The target is a peptide ABC transporter substrate-binding protein from Chloroflexota.

Target sequence: MNLPESDWKHLSRLRPLALDRLCRRILQEAEAIIASAADRGSHRAYLDLYQHLREQDRVVADCFDNWRRSQGFFLLSLWHRYGLITDEELAGFTPEIQERVAASLPGQG

Starting nanobody (VHH) binder, numbered sequentially along the chain: QVQLQESGGGLVQPGGSLRLSCIASGRTLGIIIMGWFRQVPGKERTFVSGINIHSGSTYYVNSVKGRFTISRDRAKNTVYLQMNSLKPEDTAVYYCAAEDSLSDFDYWGQGTQVTVSS

Predicted starting complex, target first:
Amino acid sequence: MNLPESDWKHLSRLRPLALDRLCRRILQEAEAIIASAADRGSHRAYLDLYQHLREQDRVVADCFDNWRRSQGFFLLSLWHRYGLITDEELAGFTPEIQERVAASLPGQG
Amino acid sequence: QVQLQESGGGLVQPGGSLRLSCIASGRTLGIIIMGWFRQVPGKERTFVSGINIHSGSTYYVNSVKGRFTISRDRAKNTVYLQMNSLKPEDTAVYYCAAEDSLSDFDYWGQGTQVTVSS
């Protein structure tokens, strides 16, 4: 289901911000893993870092790679669930889209 | 693995208040949403409230909106559920739960009993 054109344009304007937020989170989490090496050992910290980056690369791909208007609502829903947009930014979409995002409770599929 | 430890349950009269706490420990990187489910004997667990730990966005089932407030303390890896204006129908075992990577709530606490009775 395609987003209305205004919502697609709003999503497109937010894309650089959402990507930067995700990447900064990934980098901050990587710093914490690296710092843990003194306590956990270098080999364990390396393995945890490798696994973290593998997992986060999938999140980046899910949120940003399939950039088509027909996927717009799905992408917006993912961004909201991953905490990549604020409630204020969500309020910039049309009311129908805001209501559909809000109706998606965690753990409901 | 992630371990979740609840506290704050108990017996309270109708109209009363309780505050539940849930502390996450272990491999907590990757948790996106923490929240609460509740279960009455013989029925399935049902969603009550959740919070996105990154954005702070909150979720509530309609039956608790305006009465329950979820919050987080990121420094302590802790979420709280402030339960006000409690009703007998809120009686249940409350479980803390955590979701990573948007697959499902994969991590669960052992539960804390909340009983609302005169």

All structures and binding changes described here are computed predictions, not laboratory measurements.

If binder histidine 54 is changed to tyrosine, predicted binding stays about flat. In CDR2, His54 packs against target Arg25 and hydrogen-bonds to it. Tyr54 keeps the packing but bonds to target Glu29 instead, while binder Leu29 loses contact with target Ile33. One polar ring appears able to replace the other, and the starting sequence remains the working design.

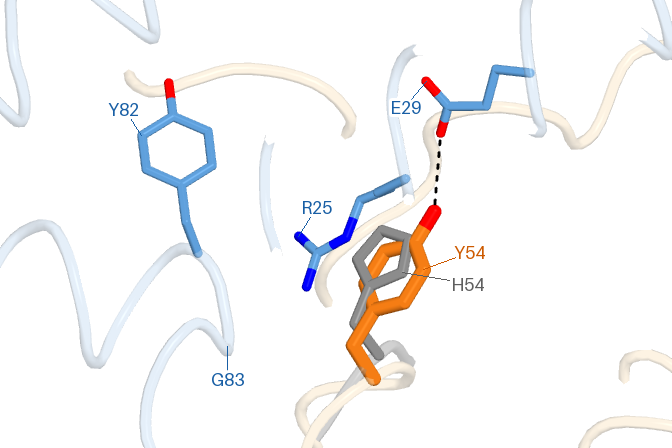
Histidine 54 to tyrosine near target Arg25 and Glu29, with the old side chain gray, the new one orange and target residues blue. Here and below, any dashes link polar atoms that lie close in one sampled model; the description keeps to bonds found in a majority of the models.

In simulations of the complex, a design combining tyrosine 59 to alanine, leucine 102 to glutamate and phenylalanine 105 to tyrosine is predicted to bind far less favorably than the working design. Before the changes, binder Tyr59 contacts target His80, Leu105 and Pro106, binder Leu102 rests on target Arg81 and Tyr82, and binder Phe105 meets target Pro106 and Gly107. The variant has no reliable placement. Lost nonpolar packing is a plausible cause, but no single change can be blamed.

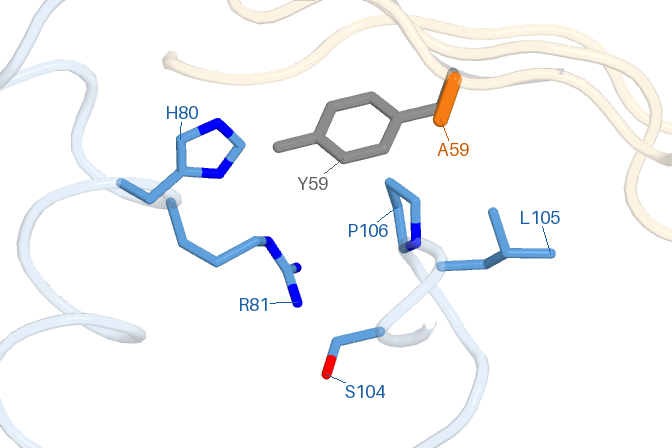
Tyrosine 59 to alanine, laid onto the working design's pose beside target His80, Leu105 and Pro106.

Given serine 55 to glycine and leucine 102 to asparagine, the model expects greatly diminished binding. Glycine removes the side chain that lies against target Gly83, and asparagine puts a polar amide where leucine covers target Arg81 and Tyr82. Either could matter, and the new contacts are too uncertain to say which.

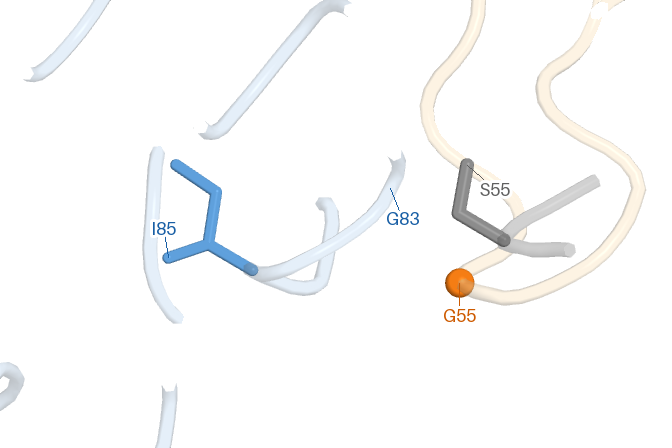
Serine 55 to glycine near target Gly83 and Ile85.

As a result of changing isoleucine 32 to methionine and histidine 54 to aspartate, predicted affinity decreases sharply. Binder Ile32 normally touches target Tyr82, and binder His54 lies along target Arg25. Aspartate could in principle pair with that arginine, yet no dependable complex emerges. Charge may be a poor substitute for the ring, although the methionine could also be responsible.

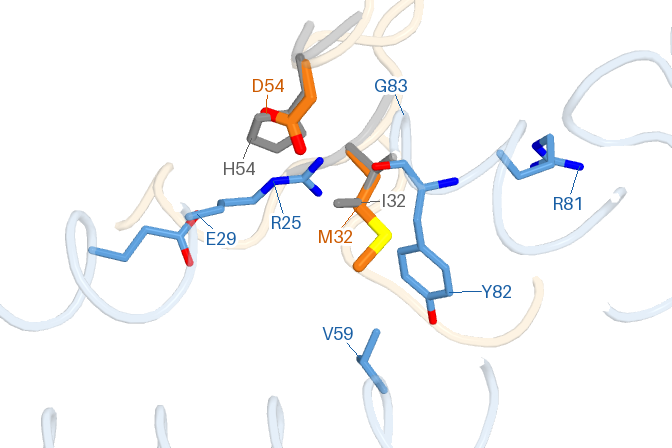
Histidine 54 to aspartate and isoleucine 32 to methionine, overlaid on the working design's pose near target Arg25 and Tyr82.

The design with isoleucine 32 to asparagine, serine 55 to arginine and leucine 102 to glutamate is expected to bind much less avidly than the working design. Two hydrophobic side chains on target Tyr82 become polar, and a long, charged one replaces the serine beside target Gly83. Poorer packing or crowding may follow, but the bound arrangement is unresolved.

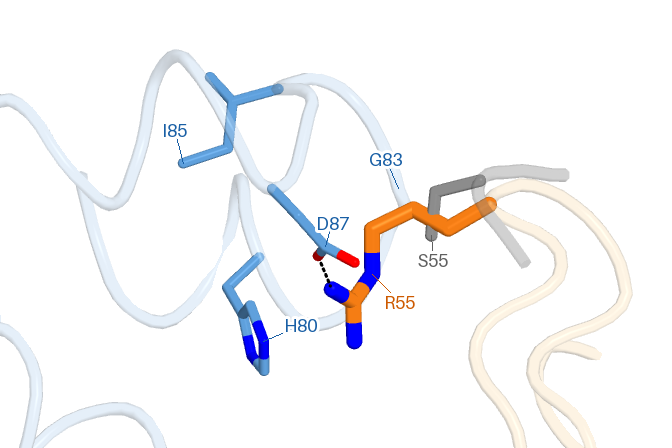
Serine 55 to arginine near target His80, Gly83 and Asp87.

Against the target, a design with histidine 54 to threonine, serine 57 to glutamate and leucine 102 to glutamine is predicted to perform far worse than the working design. Binder Ser57 hydrogen-bonds to target Asp87, so glutamate there could bring like charges together. The ring on target Arg25 and the leucine on target Tyr82 are also removed. Without a trustworthy pose, these explanations remain tentative.

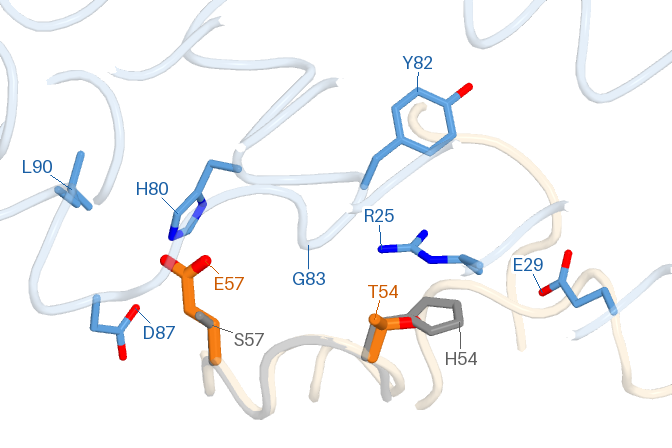
Histidine 54 to threonine and serine 57 to glutamate, superimposed on the working design's pose near target Arg25 and Asp87.

If tyrosine 59 alone is changed to arginine, computed binding goes down. Binder Tyr59 hydrogen-bonds to target His80 and packs against target His80, Leu105 and Pro106. Arginine keeps only Leu105, adding a bond to its backbone. Binder Phe47 loses target Leu105 and Pro106, and binder Ile33 loses target Arg81. New backbone hydrogen bonds from binder Ser101 and Ser103 to that arginine apparently do not compensate.

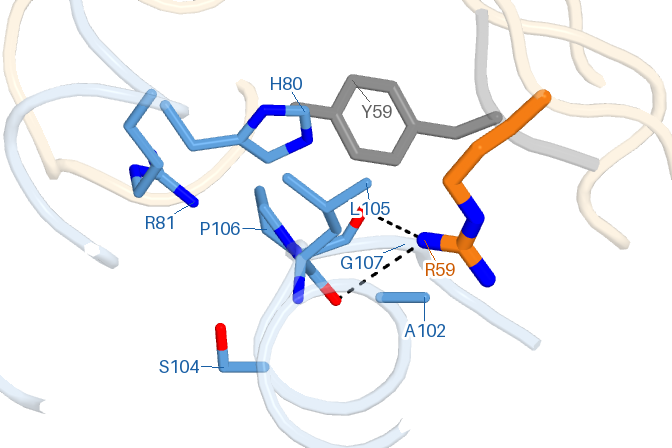
Tyrosine 59 to arginine beside target His80, Leu105 and Pro106.

In simulations, the design with glutamate 99 to tryptophan, serine 101 to leucine and phenylalanine 105 to threonine is computed to bind far less favorably than the working design. In the original CDR3, Glu99 forms a salt bridge with target Arg81, the Ser101 backbone bonds to target Tyr82, and Phe105 covers target Pro106 and Gly107. The variant cannot be placed with confidence. Losing the charge pair is one possible cause among several.

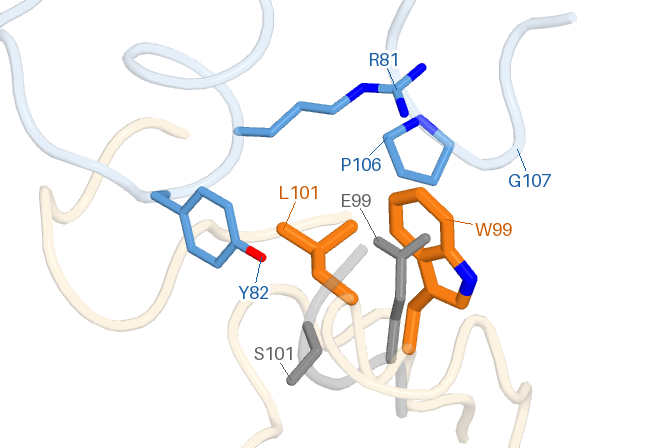
Glutamate 99 to tryptophan and serine 101 to leucine near target Arg81 and Tyr82.

Given aspartate 100 to arginine, the model expects improved binding. Binder Asp100, in CDR3, has no consistent partner, whereas Arg100 just reaches target Glu55. So slight a contact explains little, but reversing the charge near an acidic residue plausibly improves the electrostatic match. The Arg100 variant becomes the working design.

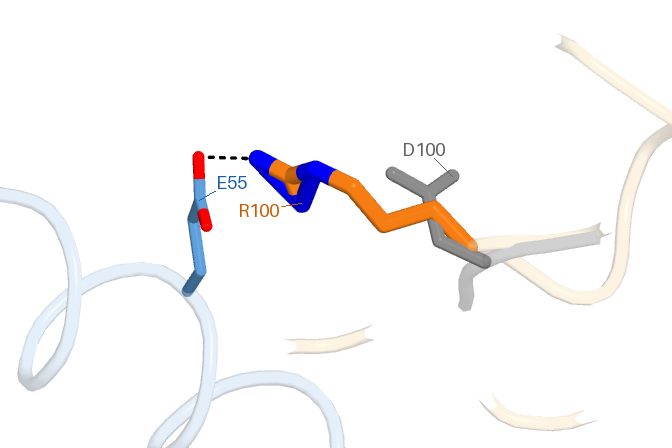
Aspartate 100 to arginine near target Glu55.

As a result of changing histidine 54 to glutamine, modelled affinity decreases steeply. In the working design, binder His54 packs against target Arg25, while the glutamine variant finds no convincing pose. Glutamine can hydrogen-bond but has no ring. Since tyrosine is tolerated here, a flat aromatic surface seems to be the important feature.

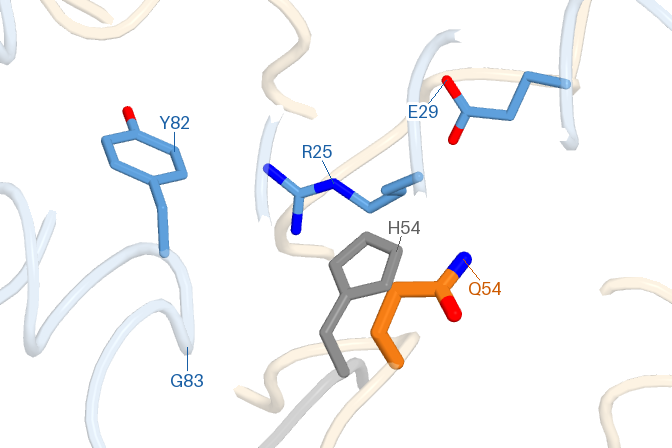
Histidine 54 to glutamine near target Arg25 and Glu29.

The asparagine 52 to threonine design is expected to bind much less avidly than the working design. In CDR2, Asn52 hydrogen-bonds to the backbone of target Arg81, whereas the shorter, branched threonine only packs against that residue. Binder Ser57 loses its bond to target Asp87, and binder Leu102 leaves target Arg81. New contacts, from binder Arg27 to target Gln51 and Glu55 and from binder Leu102 to target Asp62, do not make up the loss. The asparagine may therefore help seat the whole binder.

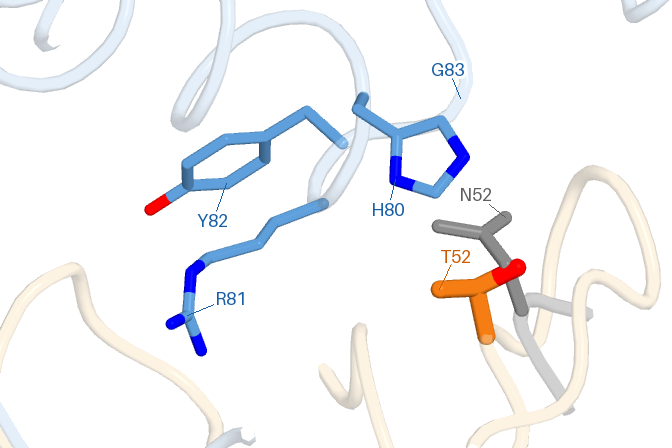
Asparagine 52 to threonine beside target His80, Arg81 and Tyr82.

Against the target, the tyrosine 59 to histidine design is predicted to perform worse than the working design. The smaller ring still touches target Leu105 but gives up target His80 and Pro106. Binder Phe47 trades target Leu105 for Gly107, which binder Phe105 no longer touches. As with arginine, the result suggests that this site suits tyrosine's combination of a broad ring and a hydroxyl at its tip.

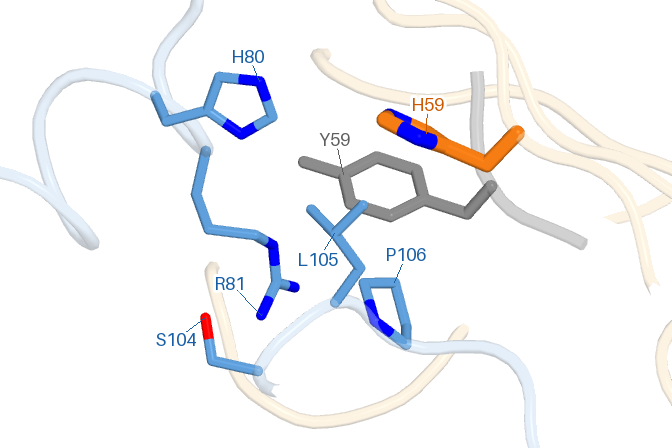
Tyrosine 59 to histidine beside target His80, Leu105 and Pro106.

If histidine 54 to glutamine, leucine 102 to tryptophan and phenylalanine 105 to leucine are applied together, predicted binding goes far down. The original side chains pack against target Arg25, Arg81 and Tyr82, and Pro106 and Gly107, respectively, and no reliable contacts can be assigned to their replacements. Binder Gln54 alone is already predicted to be very damaging, so this design says little about the CDR3 changes.

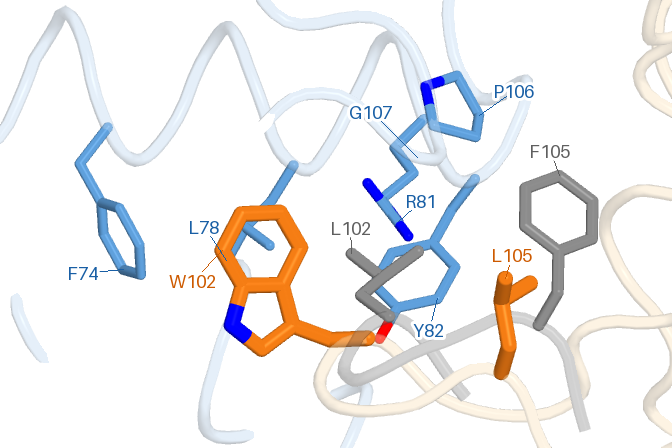
Leucine 102 to tryptophan and phenylalanine 105 to leucine near target Arg81, Tyr82 and Pro106.

In simulations, the design with leucine 102 to proline and phenylalanine 105 to proline is predicted to bind more favorably than the working design. Binder Pro102 retains the packing on target Arg81 and Tyr82, while binder Pro105 has no persistent contact in place of the phenylalanine's. Elsewhere, binder Ile32 gains target Arg81, and binder Arg27 packs against target Gln51 and forms a salt bridge with target Glu55. Proline restricts the backbone and may hold CDR3 in a suitable shape, though neither change is tested alone. Both enter the working design.

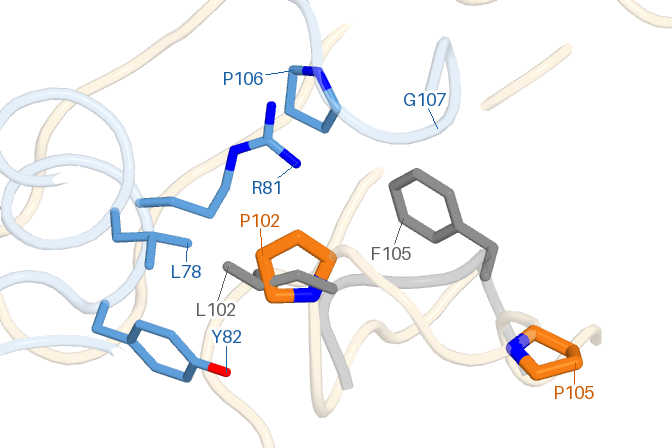
Leucine 102 to proline and phenylalanine 105 to proline near target Arg81, Tyr82, Pro106 and Gly107.

Given arginine 27 to serine and proline 102 to valine, the model expects diminished binding. Serine loses the arginine's contacts with target Gln51 and Glu55. Valine keeps target Arg81 and Tyr82, adds target Leu78, and bonds to Tyr82 through its own backbone. The lost salt bridge or a looser loop may outweigh these additions.

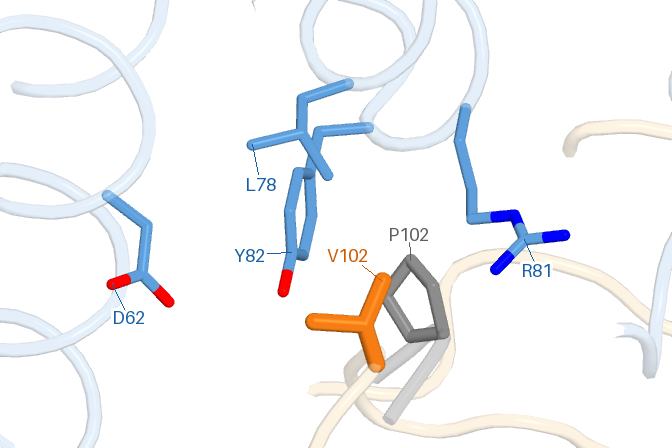
Proline 102 to valine near target Leu78, Arg81 and Tyr82.

As a result of changing serine 55 to threonine, glutamate 99 to tyrosine and serine 101 to leucine, computed affinity decreases greatly. Beforehand, binder Ser55 sits against target Gly83, binder Glu99 pairs with target Arg81, and binder Ser101 grazes target Tyr82. The new pose is uncertain. Both designs that remove Glu99 also carry Leu101, so the lost salt bridge cannot be separated from the added bulk.

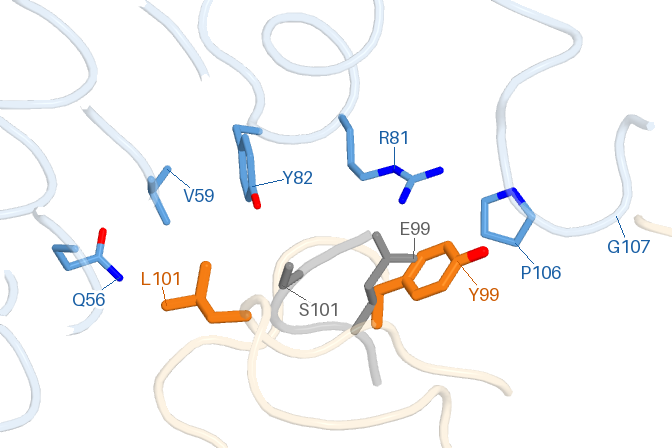
Serine 101 to leucine and glutamate 99 to tyrosine near target Arg81 and Tyr82.

The design with leucine 29 to phenylalanine, histidine 54 to tryptophan and aspartate 104 to glycine is expected to bind more avidly than the working design. In CDR1, Phe29 keeps the leucine's contacts with target Glu29 and Ile33 and extends to target Asp48 and His52. Binder Trp54 gives up a hydrogen bond to target Arg25 but spreads across target Arg25, Gln28 and Glu29. The backbone of binder Gly30 gains a bond to target Glu29, while binder Arg27 leaves target Gln51 and Glu55. Binder position 104 has no stable contact before or after. Broader aromatic packing on the target's helices is a likely explanation, although no change is isolated. All three are carried forward.

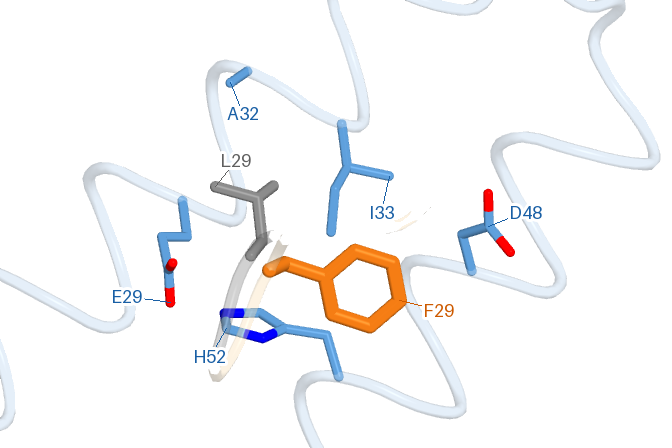
Leucine 29 to phenylalanine among target Glu29, Ile33, Asp48 and His52.

Against the target, the design with proline 102 to leucine and glycine 104 to methionine is predicted to perform worse than the working design. Leucine adds target Leu78 to the proline's contacts with target Arg81 and Tyr82, and methionine brushes target Gly107 and Gly109, but binder Ile32 loses target Arg81. That contact first appears with the prolines, which hints that loop shape matters more here than extra packing. A cost from the methionine is also possible, and neither change is kept.

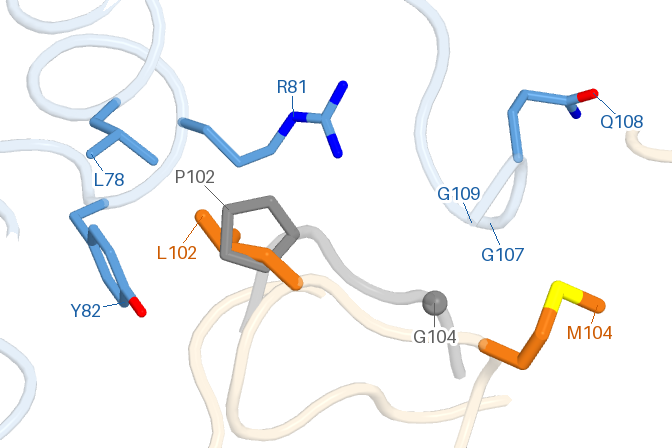
Proline 102 to leucine and glycine 104 to methionine near target Leu78, Arg81, Tyr82 and Gly107.

The best design overall carries Phe29, Trp54, Arg100, Pro102, Gly104 and Pro105. It is predicted to bind far better than the starting nanobody, with a confidently modelled interface. In this complex, binder Arg100 forms a salt bridge with target Glu55, and binder Pro105 touches target Gly107. Binder Arg27 pairs with target Asp48, although it also lies near the like charge of target Arg44.

Final sequence: QVQLQESGGGLVQPGGSLRLSCIASGRTFGIIIMGWFRQVPGKERTFVSGINIWSGSTYYVNSVKGRFTISRDRAKNTVYLQMNSLKPEDTAVYYCAAERSPSGPDYWGQGTQVTVSS

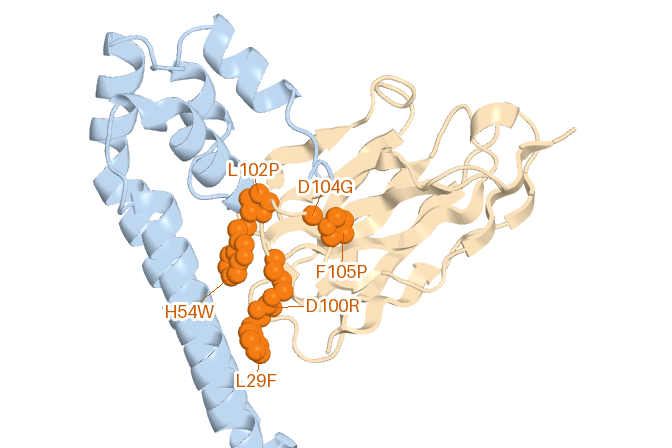
The whole final complex, with the target pale blue, the binder pale orange and side chains that differ from the start as orange spheres.

The predictions favor a binder that surrounds the target stretch from His80 to Gly83. Single changes give the clearest support to binder Asn52, whose amide bonds to the target Arg81 backbone, and binder Tyr59, which links target His80 to Leu105 and Pro106. They also favor an aromatic ring at binder position 54, against target Arg25, and arginine over aspartate at binder position 100, near target Glu55.

Combined changes suggest, less firmly, that the binder benefits from large aromatics at 29 and 54, a hydrophobic isoleucine at 32, small serines at 55, 57 and 101, an acid at 99 facing target Arg81, and prolines at 102 and 105. The predictions argue against removing the ring at 54 or disturbing Asn52 or Tyr59, and more tentatively against polar side chains at 102 or an acid beside target Asp87. They do not reward new contacts that come at the expense of the Asn52 and Tyr59 hydrogen bonds.